Reading an antibody interface with a bacterial YlxR protein

The starting design is an antibody Fv that sits across two patches of a small bacterial YlxR domain-containing protein. Its heavy chain meets a loop and a nearby helix, while its light chain lies mostly along the last helix and the tail beyond it. All structures and outcomes here are computed from modelled interfaces, and none is measured.

The target sequence is: MKRDRRPRRSCLGCNAADGQSALLRIVIEHSGELKVDRLGTGRGGYLHQMESCWESFLRRKSLYRAFRQEVTRPAKEKLVLALRAGY

The starting design is: VH: EVQLVQSGAEVKKPGASVKVSCKASGFDILNNQIHWVRQRPGQGLEWIGWINARNGETMFDPKFQGKARITVDASISTAYLELSRLRSDDTAVYYCSRPGGIYWGQGTLVTVSS VL: AVVMTQTPLSLPVTLGQPASISCKSSQSDLKEYGSLAINWFQQRPGQSPKRLIYLLSKRDSGVPDRFSGSGSGTDFTLKISRVEAEDLGVYYCWQLGKTSSTFGQGTKLEIK

Co-folded model of the target and the binder:
Amino acid sequence: MKRDRRPRRSCLGCNAADGQSALLRIVIEHSGELKVDRLGTGRGGYLHQMESCWESFLRRKSLYRAFRQEVTRPAKEKLVLALRAGY
Amino acid sequence: EVQLVQSGAEVKKPGASVKVSCKASGFDILNNQIHWVRQRPGQGLEWIGWINARNGETMFDPKFQGKARITVDASISTAYLELSRLRSDDTAVYYCSRPGGIYWGQGTLVTVSS
Amino acid sequence: AVVMTQTPLSLPVTLGQPASISCKSSQSDLKEYGSLAINWFQQRPGQSPKRLIYLLSKRDSGVPDRFSGSGSGTDFTLKISRVEAEDLGVYYCWQLGKTSSTFGQGTKLEIK
């Protein structure tokens, strides 16, 4: 496999820095809905594929720094359900 | 192309153990849970448990706690299901899958008979 | 523990007619996140399960639009608008929670 040369990013759940190949890229739409960024362009946040990181992500009080807008608890919950469903 | 390729059929006697492998290709096993599911003859699907390959964390249905062990060898992109103290009612096809069942292995028949 | 009850267990159909399969959750992980992650699968004889629907109503790539999923609360439905011969097999719902994961018993779709 090619080594990932992209900058390291912090996980929105555990705050640990990691290579981007180890993280899911999460973007926010202007509606406030969170989505996994499979094929699009987007900046926002990164999240490990781990339940412990999802639990910490749900408990975060503010994600404004990552997304430049407020993120609601229901939006976070909807994303975690999608991750469990195998997005 | 994402694939999960499982080890071949096994025939075991009651009391023995079996270890089924599931080799992942087309994705990084460290970035996924691997789930194990069984299907006894003529019956439906039963979830066994999952492993997170990154940190070794596992979760099991209570029915399989202490019976099943799930491990991963990330260096060869392979997850394993080990079943101990086999009984005839452990006869089943055992599947590995990615989260939510998006991809499945081809299944491994384990037959337990005296 | 969650029990997922599918009905019917056997569903004889006429080709070209609709089919509807029900799945009901016994409880209660709904309290944690408001709804369950519900996926639907088709299993043809001798094959691995194939996912059709994820997260209640989203079709996987390549799944015909005659398949649809819906539901709310603890009651969920898979519908096939017009059954084709290739649709025959067994269908499963799968509830995916944080600490538990449960399949329904399966519904065998077969020719009348």

Numbering runs sequentially along each chain rather than following an antibody scheme. Heavy Asn31 hydrogen-bonds to the backbone of target Ser21, heavy Asn52 to that of Gln49, and heavy Arg54 pairs with Asp18. Light Asn39 and Arg51 bond to the target backbone around Ala85, light Leu55 rests on Leu81, Ala82 and Ala85, and light Lys98 forms a salt bridge with Glu55. Each variant is compared with the best design so far, called the template.

What does light Asn39→Asp do? The predicted effect is strongly negative. This CDR-L1 asparagine hydrogen-bonds to the backbone of target Ala85, and with aspartate the complex has no reliable pose. An amide can donate a hydrogen bond to a backbone carbonyl, whereas a carboxylate cannot, which may explain why such a similar shape fares so differently.

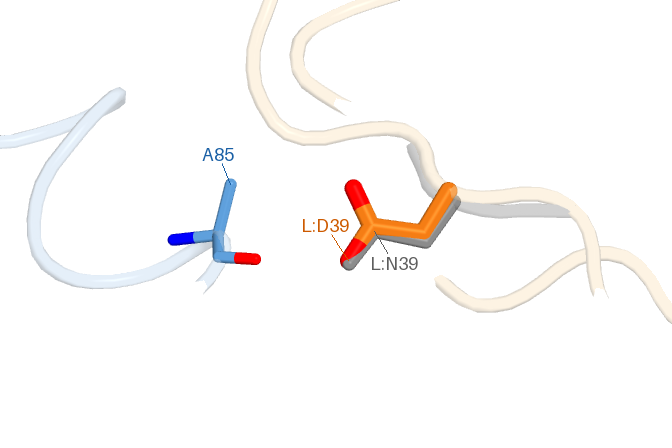
Light Asn39→Asp beside target Ala85, with the old side chain gray, the new one orange and the target blue. These views use one predicted model apiece and draw its polar contacts as dashes; the text follows the consensus of the predictions, so the two can differ.

How does heavy Asn55→Ile + light Lys98→Gln fare? Computed binding goes down sharply, and the model cannot place the antibody with confidence. Heavy Asn55, in CDR-H2, only grazes target Met50 in the template, while light Lys98, in CDR-L3, lies against Glu55 and Arg84. Losing the lysine's charge is a plausible cause, but the two mutations cannot be separated here.

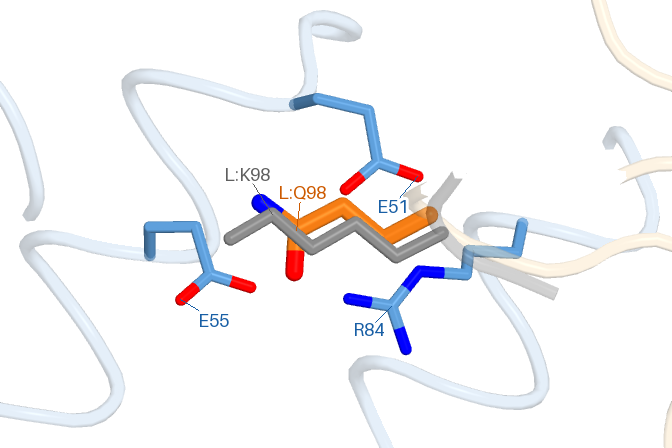
Light Lys98→Gln with target Glu51, Glu55 and Arg84.

What about light Lys98→Val on its own? Predicted affinity is lower. Valine merely brushes target Glu51, Glu55 and Arg84, giving up both the packing and the salt bridge. It probably lacks the reach and charge that suit this acidic patch.

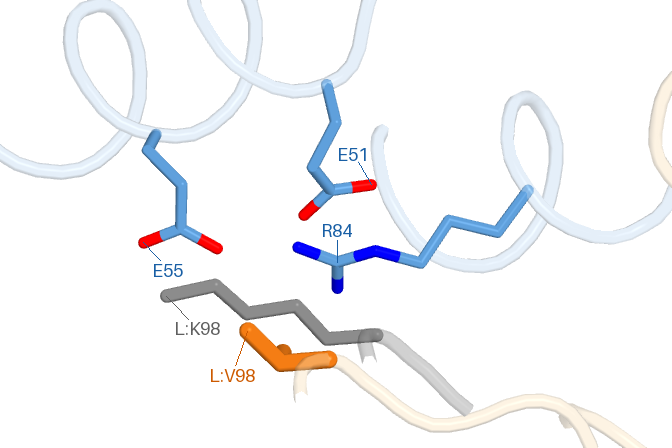
Light Lys98→Val with target Glu51, Glu55 and Arg84.

And light Lys98→Tyr? This is predicted to be severely damaging, with no dependable pose. Tyrosine has reach, but its ring is rigid and uncharged. Taken together, the replacements suggest that the site prefers a flexible, positive side chain.

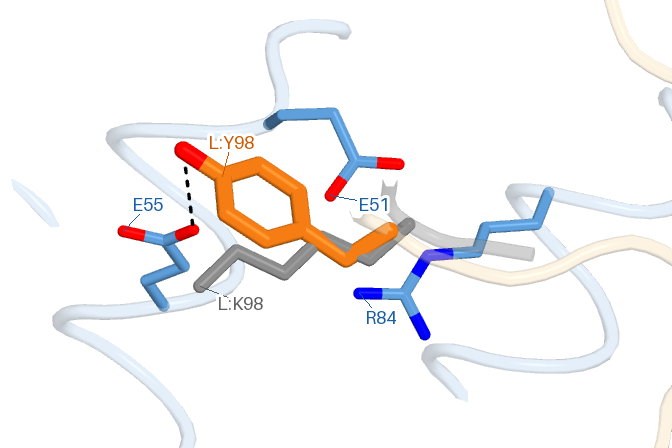
Light Lys98→Tyr with target Glu51, Glu55 and Arg84.

What happens with heavy Asn55→Ser + light Asn39→Thr? Computed binding goes down. Serine skims target Met50 as asparagine does, but threonine loses the bond to Ala85 and finds no lasting partner. Light Arg51 also loses its bond to Gly86, and heavy Asn31 its bond to Ser21, despite new contacts elsewhere with Leu81 and Arg84. The shorter threonine is the likelier cause, though it is not tested alone.

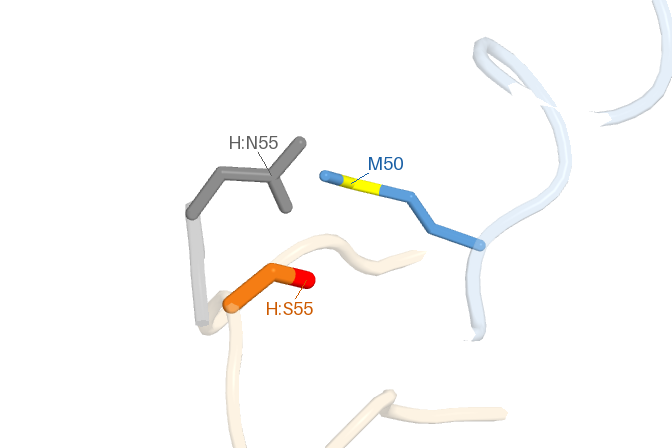
Heavy Asn55→Ser beside target Met50.

Does light Tyr33→Lys + light Gly97→Glu make a difference? The pair is predicted to be tolerated, with little change. In CDR-L1, the tyrosine's packing on target Leu58 gives way to a lysine with no consistent contact. In CDR-L3, glutamate stays at the fringe of Arg84, as glycine does. Light Lys98 loses its Glu55 salt bridge but gains packing on Glu51, so that exact pairing seems negotiable. The starting design remains the template.

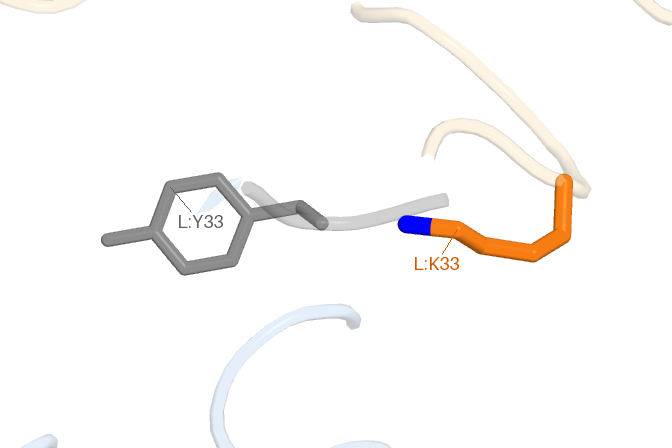
Light Tyr33→Lys, with no target residue close enough to be drawn.

What comes of heavy Ile102→Leu + light Asn39→Tyr? Predicted affinity is far lower, and no convincing pose emerges. Heavy Ile102, in CDR-H3, has only a glancing contact with target Gly86. A large ring replacing the amide that bonds to Ala85 could crowd the end of the helix, although the leucine may contribute too.

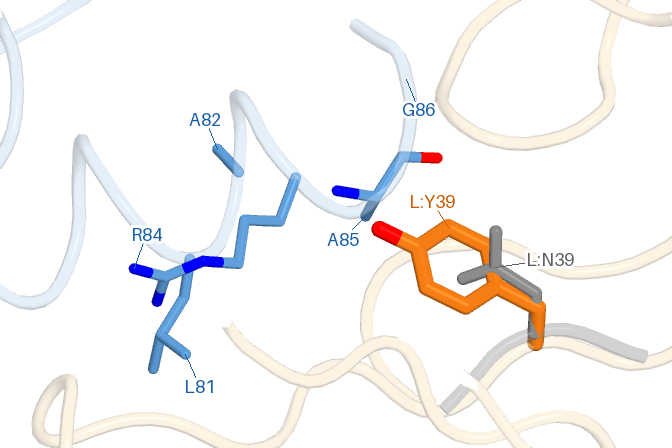
Light Asn39→Tyr with target Leu81, Ala82, Arg84, Ala85 and Gly86.

What does heavy Asn52→Asp do? The predicted effect is positive. This CDR-H2 residue keeps its packing on target Met50 and trades a bond to the Gln49 backbone for bonds to the backbone and side chain of Ser52. The site lies at the start of a helix, where exposed backbone NH groups often welcome a carboxylate, a likely reason for the gain. Light Leu96 also picks up Ala85, while heavy Asn31 lets go of Ser21. This variant becomes the template.

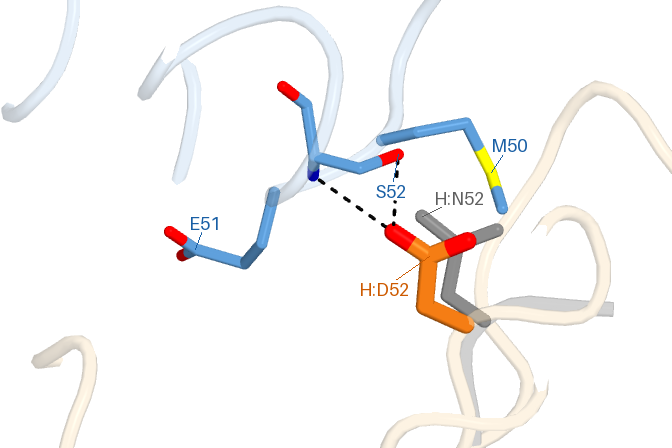
Heavy Asn52→Asp with target Met50, Glu51 and Ser52.

How does the new template respond to heavy Leu30→Ile + light Leu96→Asp? The pair is predicted to be very damaging, leaving the pose uncertain. Heavy Leu30, in CDR-H1, hardly reaches target Met50, while light Leu96, in CDR-L3, packs on Ala85. Burying a charge against a methyl group would be costly, though neither mutation is isolated.

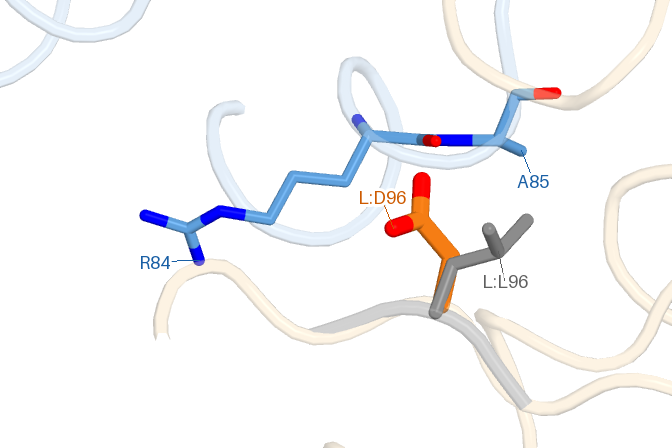
Light Leu96→Asp with target Arg84 and Ala85.

What about heavy Asp52→Arg? Computed binding goes down steeply, and the complex has no trustworthy arrangement. Arginine is much longer than aspartate and cannot accept the same hydrogen bonds from target Ser52. Even with Glu51 nearby, fit at the helix start appears to matter more than opposite charge.

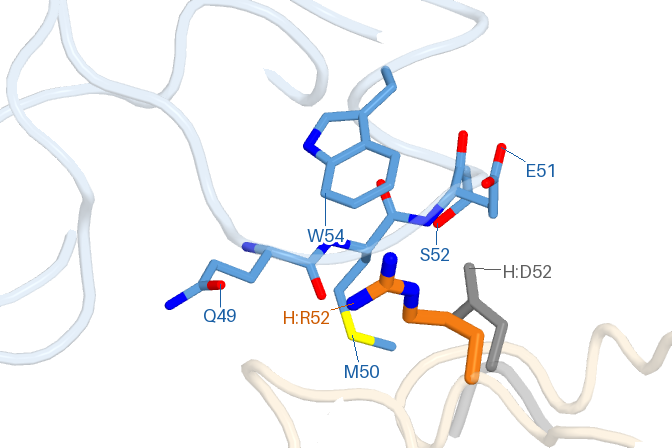
Heavy Asp52→Arg with target Gln49, Met50, Glu51, Ser52 and Trp54.

Where does heavy Leu30→Gly + light Asn39→Lys lead? The predicted effect is strongly negative, again without a settled pose. Glycine removes a marginal contact with target Met50 and may loosen CDR-H1. Lysine can donate hydrogen bonds, but is probably too long to take asparagine's place at Ala85. Either mutation could be responsible.

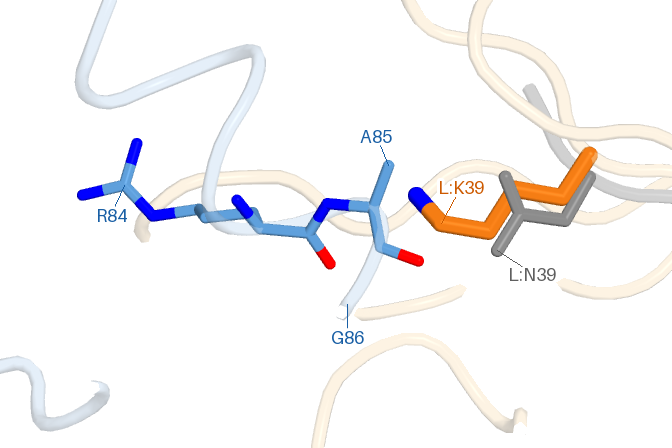
Light Asn39→Lys with target Arg84, Ala85 and Gly86.

Does light Leu30→Ile matter? Predicted affinity is about the same. Neither side chain keeps a contact with the target from this CDR-L1 position, so rearranging its branch presumably has little to disturb.

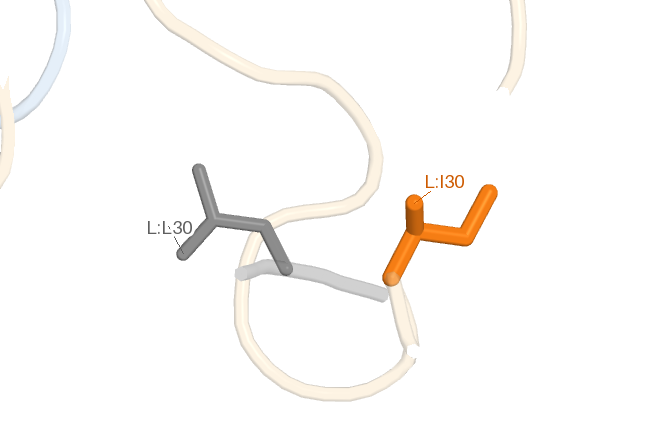
Light Leu30→Ile, with no target residue near enough to be shown.

And light Ser35→Gly, in the same loop? It is predicted to be tolerated. Both residues sit at the edge of target Leu81, and the hydroxyl seems dispensable. Light Leu96 loses its packing on Ala85 with no evident cost. The template stays as it is.

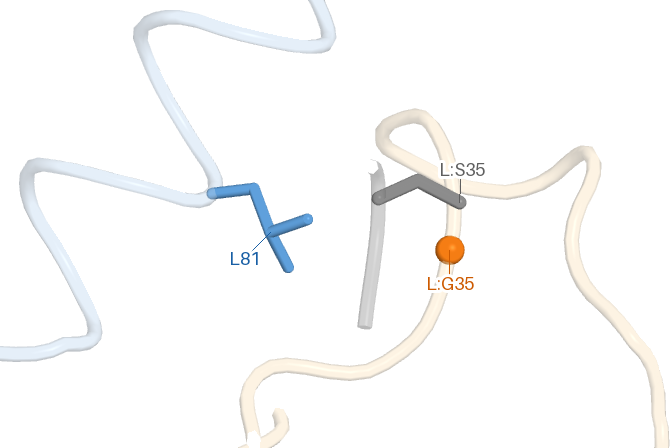
Light Ser35→Gly beside target Leu81.

What happens with heavy Pro99→Leu + light Gly97→Leu? Computed binding goes up. In CDR-H3, proline only skirts target Ala85 and Gly86, whereas leucine packs on Gly86 and Tyr87. Light Leu97 still makes just a faint contact with Arg84. Elsewhere, heavy Asn31 regains Ser21, heavy Gln33 bonds to Glu51 and heavy Asn55 settles on Met50, while the light chain gives up some packing on Arg84 and Ala85. The gain may reflect this wider reseating and belongs to the pair. Both mutations join the template.

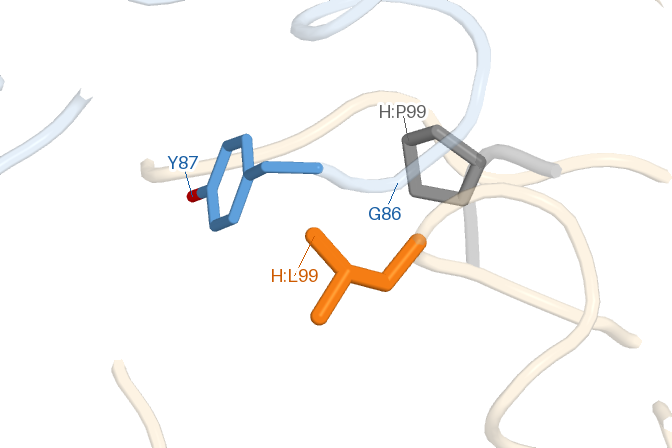
Heavy Pro99→Leu with target Gly86 and Tyr87.

What does heavy Leu99→Gln then do? Computed binding is essentially unchanged. Glutamine replaces the packing on the tail with loose contacts to target Gln49, Leu83, Arg84 and Gly86. Heavy Gln33 loses its Glu51 bond, while heavy Asn31 and light Leu55 gain packing on Ala22 and Ala85. Leucine's hydrophobic contact therefore seems inessential, so it is an incomplete explanation for the previous gain. The template keeps leucine.

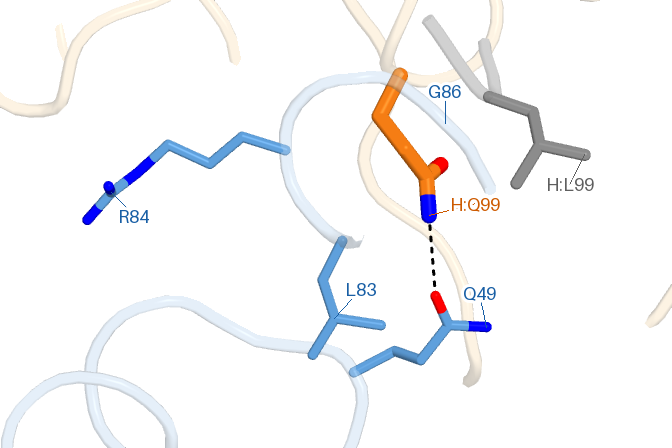
Heavy Leu99→Gln with target Gln49, Leu83, Arg84 and Gly86.

How does heavy Asn31→Arg fare? Predicted affinity is much lower. In the template, this CDR-H1 residue bonds to the backbone of target Ser21 and, through its own backbone, to Gln49. Arginine instead packs on Asp18 and His48 and forms a salt bridge with Asp18. Heavy Asn55 loses Met50, and both heavy Leu99 and light Tyr54 lose contacts with Tyr87. The long side chain may gain its ion pair by shifting the rest of the interface.

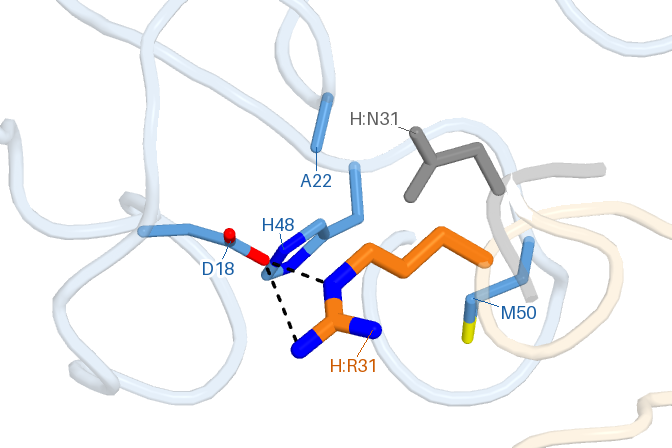
Heavy Asn31→Arg with target Asp18, Ala22, His48 and Met50.

What about heavy Trp50→Tyr? The predicted effect is negative. In CDR-H2, tryptophan packs against target Glu51, which the smaller ring scarcely reaches. Heavy Gln33 loses its bond to the same glutamate, and contacts with Tyr87 fall away, despite new ones with Ala22, Glu77 and Arg84. The broad indole may help hold Glu51 in place.

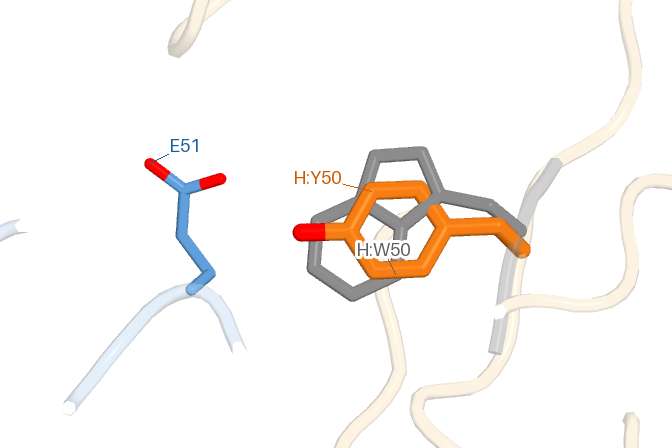
Heavy Trp50→Tyr beside target Glu51.

What comes of heavy Gly100→Arg? It is predicted to be highly damaging. The CDR-H3 glycine lies lightly against target Arg84, Ala85 and Gly86. Arginine bonds to Gln49 and the Leu83 backbone and packs on Trp54, Arg84 and Gly86, but heavy Asn31 and Gln33 switch bonding partners and heavy Asn55 leaves Met50. The added contacts do not explain the drop. Perhaps the loop needs glycine's compactness, or the charge sits poorly beside Arg84.

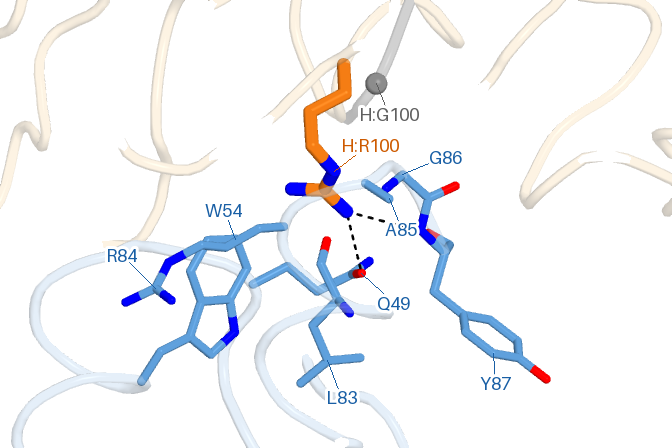
Heavy Gly100→Arg with target Gln49, Trp54, Leu83, Arg84 and Gly86.

The best design overall carries heavy Asn52→Asp + heavy Pro99→Leu + light Gly97→Leu. Its predicted affinity is far higher than that of the starting design, though the modelled interface is only moderately confident.

Its sequence is: VH: EVQLVQSGAEVKKPGASVKVSCKASGFDILNNQIHWVRQRPGQGLEWIGWIDARNGETMFDPKFQGKARITVDASISTAYLELSRLRSDDTAVYYCSRLGGIYWGQGTLVTVSS VL: AVVMTQTPLSLPVTLGQPASISCKSSQSDLKEYGSLAINWFQQRPGQSPKRLIYLLSKRDSGVPDRFSGSGSGTDFTLKISRVEAEDLGVYYCWQLLKTSSTFGQGTKLEIK

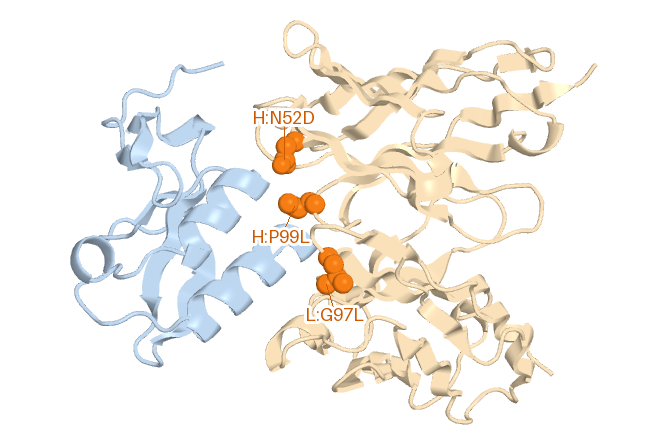
The whole final complex, with the target pale blue, the binder pale orange and the side chains that differ from the start as orange spheres.

What does this target want from a binder? Around target Met50, Glu51 and Ser52, the predictions favor a short hydrogen-bond acceptor at heavy 52, with aspartate the best tried. In the final model it packs on Met50 and bonds to the Glu51 backbone. They also favor a broad tryptophan at heavy 50 against Glu51, a compact asparagine at heavy 31 beside Ser21, and a flexible, positive lysine at light 98 facing Glu51 and Glu55.

At the target's last helix and tail, the predictions favor asparagine at light 39 to bond with the Ala85 backbone, since every variant replacing it does worse. Light Arg51, Tyr54 and Leu55 support this patch but are untested, and the case for a hydrophobic residue at light 96 rests on a paired mutation. Heavy 99 accepts leucine or glutamine alongside light Leu97, while heavy 100 does better as glycine than as arginine.

The predictions argue against arginine at heavy 31, 52 or 100, an acid at light 39, and neutral replacements for light Lys98. Peripheral positions such as light 30 and 35 allow modest changes. Overall, they favor side chains sized to preserve the bonds to the target's backbone, even when a longer one offers new contacts.